# Substitutions in a minibinder against a bacterial peroxiredoxin

The binder covers a patch of a bacterial thioredoxin-dependent peroxiredoxin where strands, loops and helices meet. Nonpolar side chains occupy the middle of this surface, with charged residues around the rim. The starting design, 80 residues long, lays its third helix across it.

Target sequence: MSPASRETPLPAGTPAPDFTLPVTPDQRVSLSELRGRPVILAFYPADWSPVCGDQMALYNQILPEFAKAGAELLGISVDGVWCHRAFAEDRHLHFPLLADFEPKGEVARRYGVYREDEGTTERALFVIDGDGIIRWSYRSPVGVNPGADGILDALDKLAAGAHTSQEVST

Starting binder sequence: SRLRPREEYPSDEAYYIDLQRVQFDILREKARRIKSEREAERLERETERLYRRLRREGYSAFLDDDYMKVVVAIMKHRPR

Modelled complex:
């Protein structure tokens, strides 16, 4: 039996589904390659949307704060690598944008953040610890910039050794 | 990947594309040997300076791809 449609982001305590997605036409990134460090996933509906530009610019400006926490940042949308390339170049982004392009939104679906009616992803954030476990997730209304405060709070908790949640066997 | 002498290339354009690639390949190799956060930060700054210079002085269709390869290499090899 297929699981019910996922209408909410995967919650804290859930193992983050692995993926391998293109960054450039000939380079790919897998989540599992980043074990040992926290990973921030920033899902967003599409390149060039007004909110997306402001959100990505904020994250780009504060990359040093993410780095202090030992975290890596990945943006993810359903756009293809060429669209991501143009967007990142135009906005001077210094972090990878991953193409959840083919099959369209497959990774977003596994994270519970795909919008079937719209054909794009939710605006959603995940903080994943070095063991690949989601420690914080958040879905913003598509038209609202979620900022970075939730991300930074979650990273502070990891840095303080707050990686103490008891995992339930799955 | 070593840069060949200029005369072995069919054009200046081919030479500068390969020169660009070689410069970023050197940075990618350095990324594989990162041993500290200080080294990672230093390499990020060096990579950004190279990107800005080449964009200003000699943009090519592969510049953004070559740059991102180094960004990803640093990401993959940054110390825990």
């Amino acid at each position: 039996m297929s699981p019910a449609s996922r209408e909410t982001p995967l919650p804290a305590g859930t193992p983050a589904p692995d993926f391998t997605l293109p960054v450039t036409p000939d380079q790919r990134v897998s989540l599992s390659e980043l074990r040992g460090r926290p990973v921030i996933l920033a899902f967003y509906p599409a390149d060039w949307s007004p909110v997306c530009g402001d959100q990505m610019a904020l994250y780009n400006q504060i990359l040093p704060e993410f780095a202090k926490a030992g975290a890596e940042l990945l943006g993810i949308s359903v756009d293809g690598v060429w669209c991501h390339r143009a967007f990142a170049e135009d906005r001077h982004l210094h972090f990878p944008l991953l193409a959840d392009f083919e099959p369209k939104g497959e990774v977003a679906r596994r994270y519970g953040v795909y919008r079937e009616d719209e054909g794009t992803t939710e605006r959603a954030l995940f903080v994943i610890d070095g063991d690949g476990i989601i420690r914080w997730s958040y879905r913003s209304p598509v038209g609202v910039n979620p900022g970075a405060d939730g991300i930074l709070d979650a990273l502070d908790k990891l840095a303080a050794g707050a990686h103490t949640s008891q995992e339930v066997s799955t | 990947s070593r840069l060949r002498p200029r005369e072995e290339y069919p054009s200046d354009e081919a030479y500068y594309i390969d020169l660009q690639r070689v410069q970023f390949d050197i940075l990618r190799e350095k990324a594989r040997r990162i041993k500290s956060e200080r080294e990672a930060e230093r390499l990020e700054r060096e990579t950004e300076r190279l990107y800005r210079r080449l964009r200003r002085e000699g943009y090519s269709a592969f510049l953004d791809d070559d740059y991102m390869k180094v960004v990803v290499a640093i990401m993959k090899h940054r110390p825990r």

The structures are all computed, and every statement about binding is inferred from them rather than measured. Each step makes one substitution in the running best, initially the starting design.

## 1. Methionine 75 to tryptophan

After methionine 75 is changed to tryptophan, the binder is predicted to bind far more loosely. Met75, on helix 3, rests against the target's Leu34, Glu72, Leu74 and Pro96. The variant has no reliable placement, suggesting that a rigid indole cannot fit where the flexible methionine does.

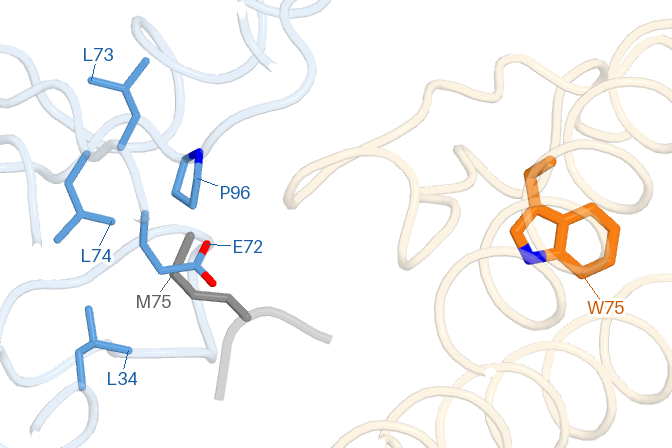
Methionine 75 to tryptophan, overlaid on the earlier pose near Leu34, Glu72, Leu74 and Pro96, with the old side chain gray, the new one orange and target residues blue. Only one of the repeated predictions is pictured each time, with dashes for its possible hydrogen bonds; the text counts only contacts that most of the models share.

## 2. Lysine 76 to tryptophan

Following the substitution of lysine 76 to tryptophan, the binder is expected to bind much less tightly. Lys76, on helix 3, forms a salt bridge with the target's Glu33. Tryptophan cannot supply that charge, which may explain why no dependable complex emerges.

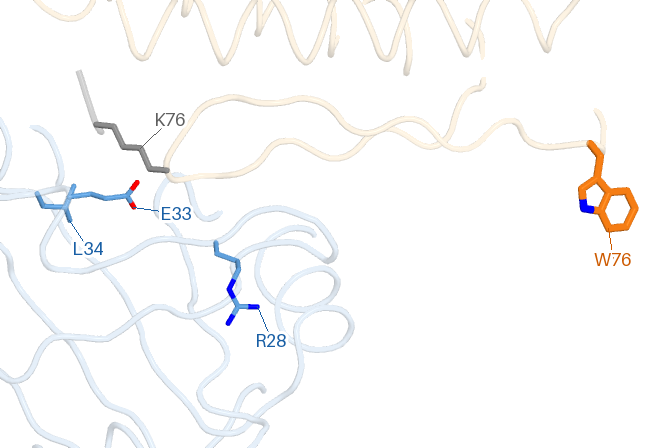
Lysine 76 to tryptophan, overlaid on the earlier pose near Arg28, Glu33 and Leu34.

## 3. Lysine 69 to tyrosine

If lysine 69 to tyrosine is tested, it is predicted to come out far behind the running best. Lys69, also on helix 3, pairs with the target's Asp26 and leans on Gln27. Tyrosine trades the charge for a bulky ring, and the binder's position becomes uncertain.

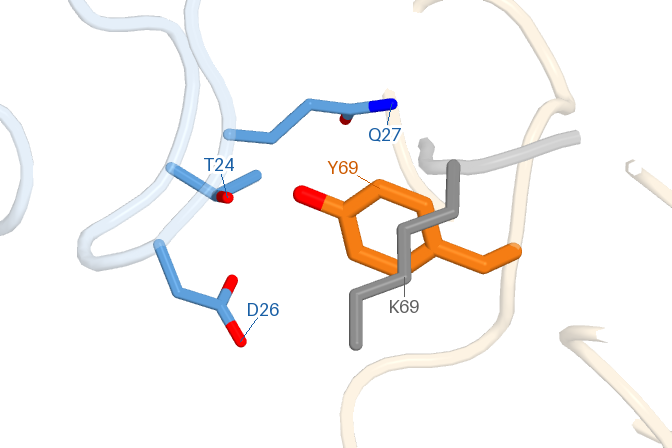
Lysine 69 to tyrosine, overlaid on the earlier pose near Thr24, Asp26 and Gln27.

## 4. Lysine 69 to glutamine

If lysine 69 to glutamine is applied, modelled binding drops sharply. Glutamine is slim and polar, yet again no convincing pose appears. Bulk alone therefore seems an insufficient explanation, and the salt bridge to the target's Asp26 probably matters.

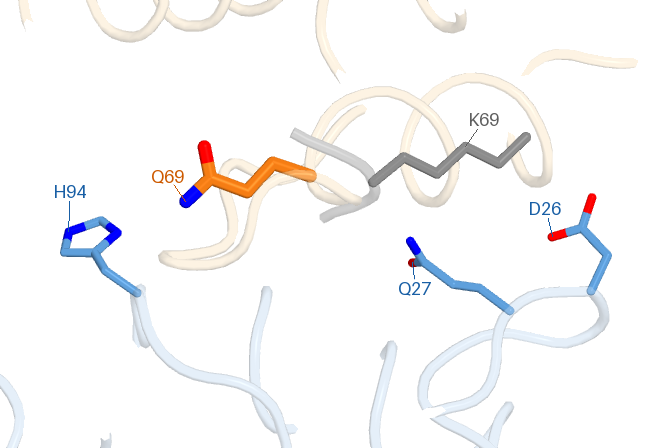
Lysine 69 to glutamine, overlaid on the earlier pose near Asp26 and Gln27.

## 5. Methionine 75 to phenylalanine

After methionine 75 becomes phenylalanine, the binder likely binds far more loosely, with no trustworthy pose predicted. Phenylalanine is nonpolar and smaller than tryptophan, but the space by the target's Leu34, Leu74 and Pro96 apparently suits neither ring.

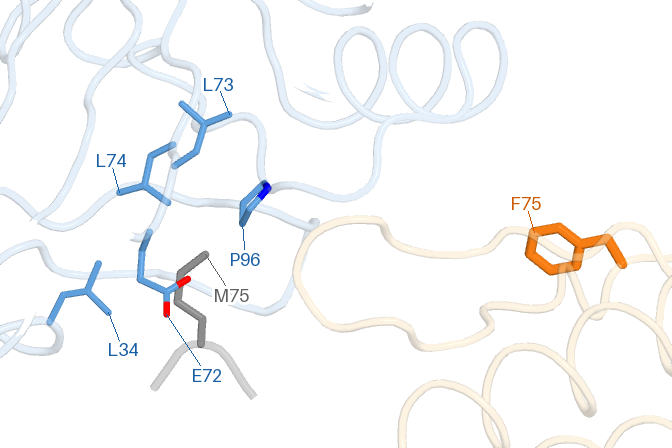
Methionine 75 to phenylalanine, overlaid on the earlier pose near Leu34, Glu72, Leu74 and Pro96.

## 6. Lysine 69 to arginine

Following lysine 69 to arginine, the binder is expected to bind less tightly. The pose is again uncertain, but the penalty is smaller than with the neutral replacements. Positive charge near the target's Asp26 seems helpful, though the broad guanidinium is an imperfect stand-in for lysine's amine.

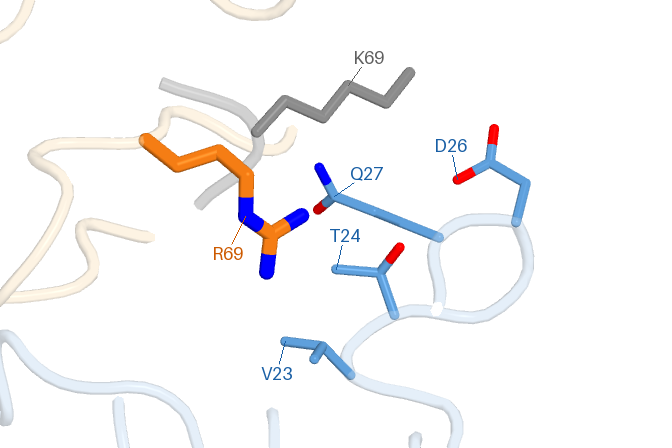
Lysine 69 to arginine, overlaid on the earlier pose near Thr24, Asp26 and Gln27.

## 7. Glutamine 20 to histidine

If glutamine 20 to histidine is tested, it is predicted to come out ahead, and it becomes the running best. Neither side chain at this helix 1 position touches the target consistently, so the effect appears indirect. The binder's Arg55 exchanges its salt bridge with the target's Glu89 for packing and a hydrogen bond with His92, while binder Ser60 gains a hydrogen bond to Glu89.

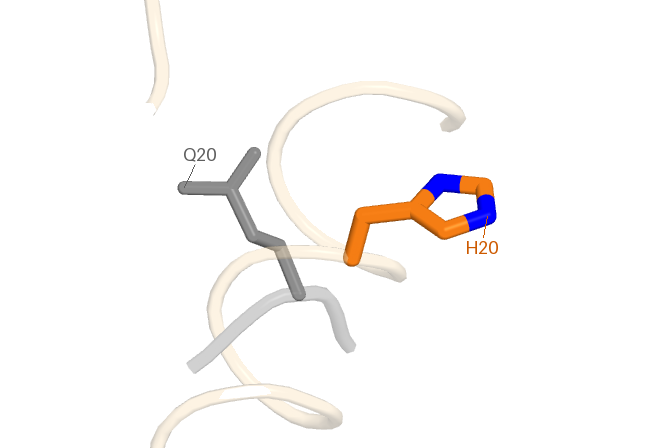
Glutamine 20 to histidine, with no target residue close enough to draw.

## 8. Tyrosine 67 to serine

If tyrosine 67 to serine is applied, predicted binding falls steeply. Tyr67 reaches from helix 3 to hydrogen-bond with the target's His94. Serine retains a hydroxyl but is probably too short to deliver it, and the binder finds no secure placement.

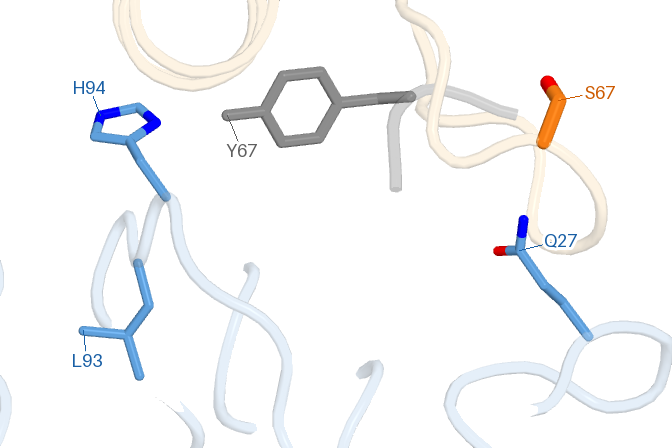
Tyrosine 67 to serine, overlaid on the earlier pose near Leu93 and His94.

## 9. Aspartate 65 to alanine

After aspartate 65 is changed to alanine, the binder is predicted to bind about as before, and aspartate stays. Asp65, on helix 3, touches the target's Thr24 and forms a salt bridge with Arg85, which alanine only grazes. This ion pair evidently contributes little, perhaps because water competes for it.

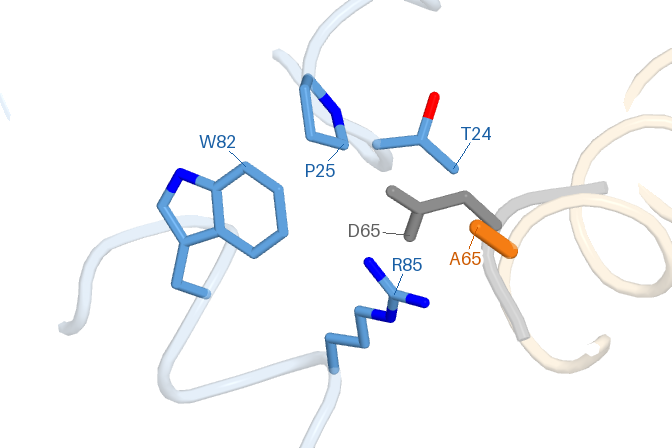
Aspartate 65 to alanine, beside Thr24, Pro25, Trp82 and Arg85.

## 10. Tyrosine 67 to methionine

Following tyrosine 67 to methionine, the binder is expected to bind less tightly. Methionine loses the hydrogen bond to the target's His94 and makes no lasting contact, while binder Val72 leaves the target's Pro96. The loss is milder than with serine, so side-chain size may offer partial compensation.

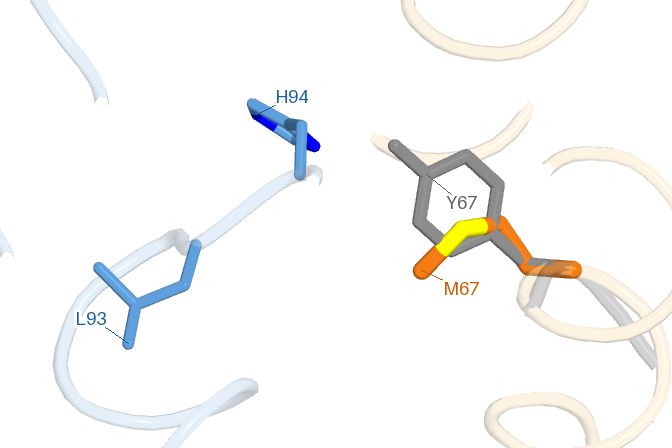
Tyrosine 67 to methionine, beside Leu93 and His94.

## 11. Aspartate 64 to phenylalanine

If aspartate 64 to phenylalanine is tested, it is predicted to finish ahead, and it joins His20 in the running best. Asp64, on helix 3, holds a negative charge close to the target's Glu89. Phenylalanine keeps contact with Arg85 and Glu89 and also reaches Ala88. Relieved repulsion and added packing plausibly outweigh contacts lost by the binder's Val72 and Arg80.

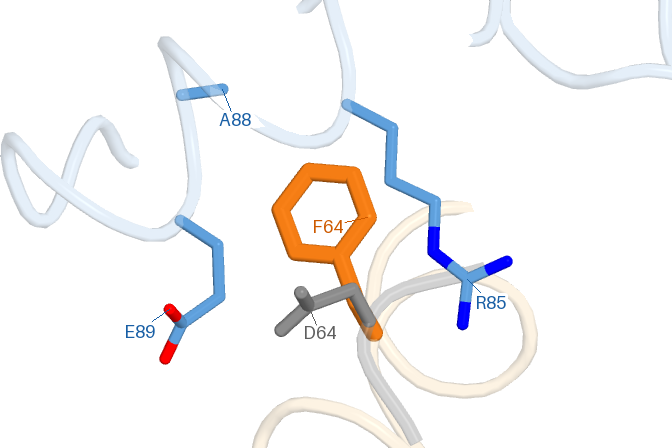
Aspartate 64 to phenylalanine, beside Arg85, Ala88 and Glu89.

## 12. Tyrosine 67 to alanine

If tyrosine 67 to alanine is applied, computed binding goes down sharply, leaving no credible pose. Alanine offers the target's His94 neither reach nor a hydroxyl. The three replacements together suggest that both tyrosine's size and its hydrogen bond count.

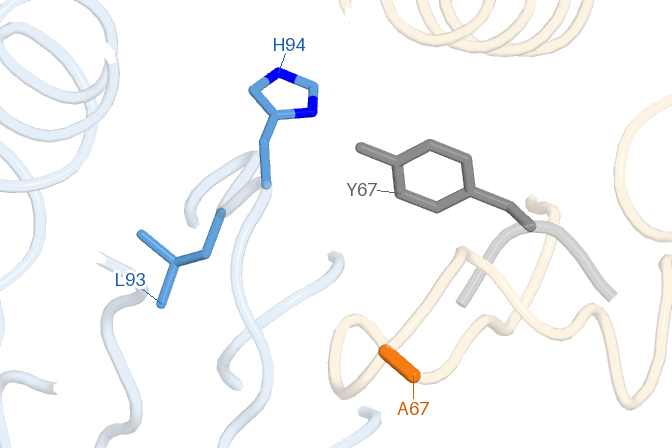
Tyrosine 67 to alanine, overlaid on the earlier pose near Leu93 and His94.

## 13. Proline 79 to alanine

After proline 79 becomes alanine, the binder is predicted to bind much as before, and proline is retained. In the binder's tail, Pro79 makes a backbone hydrogen bond to the target's Arg37, whereas alanine merely brushes Glu33, Arg35 and Arg37. Among other adjustments, binder Glu37 gains a salt bridge with Arg37, which may offset the loss.

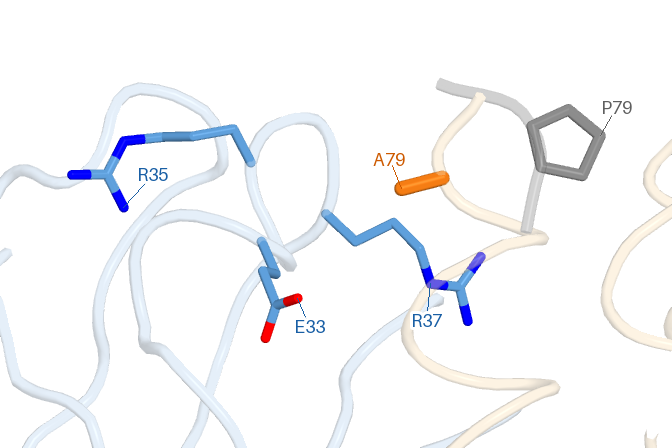
Proline 79 to alanine, with the old binder overlaid on the new pose near Glu33, Arg35 and Arg37.

## 14. Methionine 75 to arginine

Following methionine 75 to arginine, the binder is expected to bind far less tightly, and its placement is unresolved. Arginine is flexible, and the target's Glu72 is nearby, but the cost of putting a longer, charged side chain against Leu74 and Pro96 probably dominates.

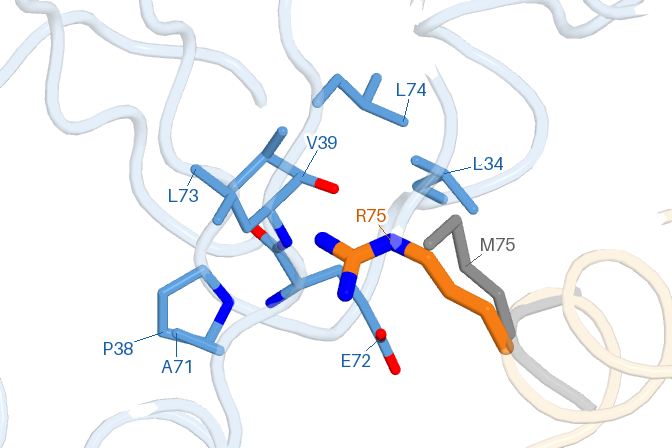
Methionine 75 to arginine, overlaid on the earlier pose near Leu34, Glu72 and Leu74.

## 15. Methionine 68 to phenylalanine

If methionine 68 to phenylalanine is tested, it is predicted to fall behind the running best. Met68, on helix 3, spans the target's Val23, Thr24, Phe95 and Pro96, while phenylalanine touches only Phe95 and Pro96. The ring seems to follow this surface poorly, despite new packing by the binder's Val72 and Met75.

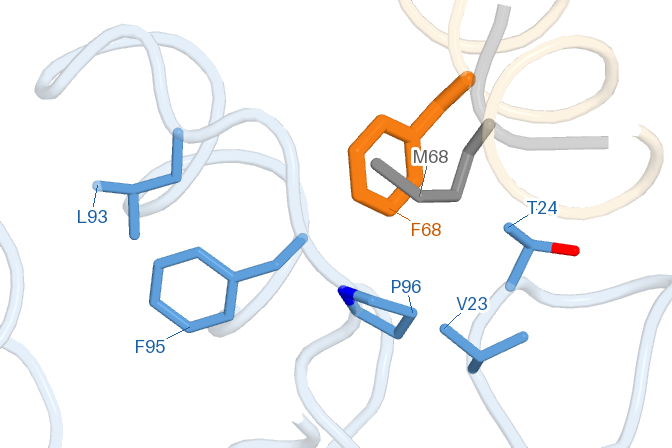
Methionine 68 to phenylalanine, beside Val23, Thr24, Phe95 and Pro96.

## 16. Phenylalanine 62 to arginine

If phenylalanine 62 to arginine is applied, predicted binding rises greatly, and the substitution is carried forward. Phe62, on helix 3, has no persistent target contact, and arginine only skims the target's Arg85, so local contacts do not explain the gain.

The pose, however, shifts. The binder's Leu3 now rests on the target's Gln61, to which the Arg4 backbone and Tyr15 form hydrogen bonds. Binder Arg55, Ser60 and Arg78 give up contacts with His92, Glu89 and Arg37, respectively. The benefit probably comes from this reseating.

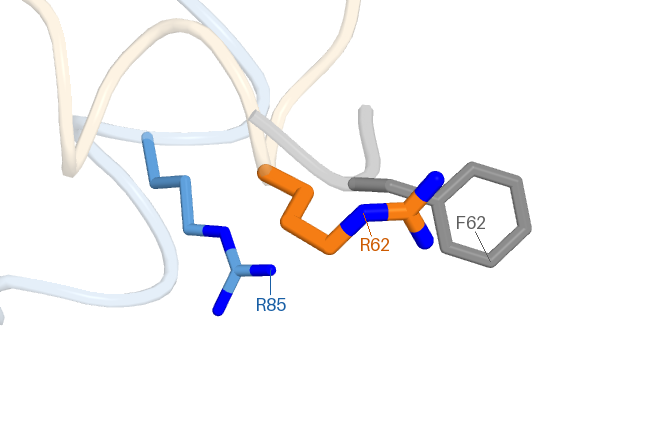
Phenylalanine 62 to arginine, beside Arg85.

## 17. Methionine 75 to isoleucine

After methionine 75 is changed to isoleucine, the binder is predicted to bind far more loosely. Met75 by now contacts the target's Glu72, Leu74 and Pro96, and its backbone hydrogen-bonds to Arg37. Isoleucine picks up Leu34 but loses Leu74 and that bond. The pose moves again, restoring some earlier contacts but undoing those with the target's Gln61. Even a branched side chain of similar size appears to fit poorly here.

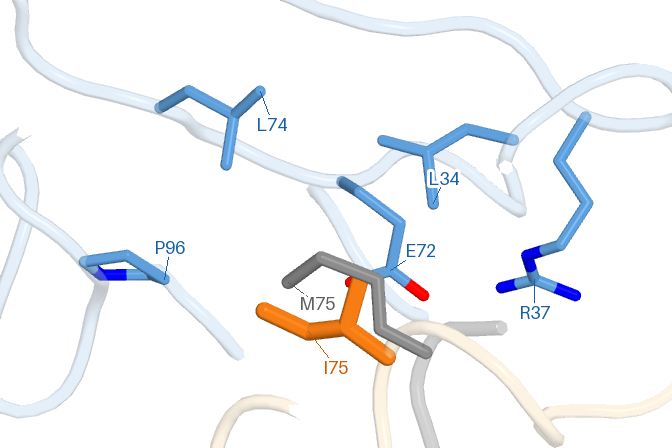
Methionine 75 to isoleucine, beside Leu34, Arg37, Glu72, Leu74 and Pro96.

## What the target asks of a binder

The best design comes from step 16 and carries His20, Arg62 and Phe64. It is predicted to bind far better than the starting design, with a confidently modelled interface.

Final binder sequence: SRLRPREEYPSDEAYYIDLHRVQFDILREKARRIKSEREAERLERETERLYRRLRREGYSARLFDDYMKVVVAIMKHRPR

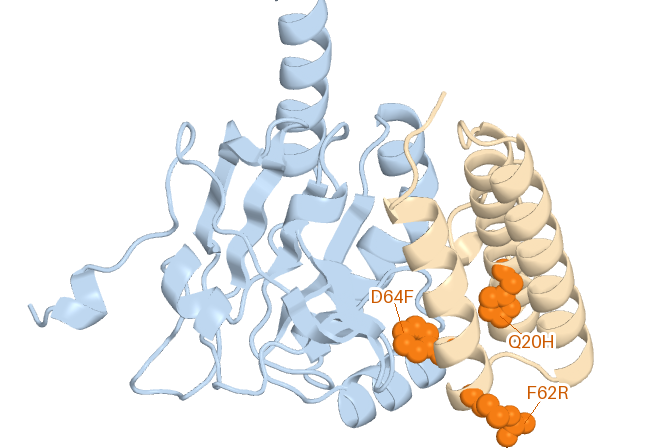
The final complex, with the target pale blue, the binder pale orange and the side chains that differ from the start as orange spheres.

The predictions favor flexible, unbranched, nonpolar side chains at the center: binder Met68 over the target's Val23, Thr24, Phe95 and Pro96, and Met75 against Leu74 and Pro96. Aromatic rings are disfavored at both positions, as are charge and branching at 75.

Around this core, they favor binder Tyr67 hydrogen-bonded to the target's His94, Lys76 paired with Glu33, and phenylalanine rather than an acid at 64, near Glu89. Lysine is preferred at 69 in the starting pose, although it makes no steady contact in the final one. Binder positions 65 and 79 tolerate alanine.

Finally, they favor Arg62 and His20, whose initial benefits appear indirect. In the resulting pose, the binder's first helix and amino-terminal loop engage the target's Gln61, and His20 itself hydrogen-bonds to His92 and lies against His94. Substitutions that disturb this broader footprint, or shorten Tyr67, are best avoided.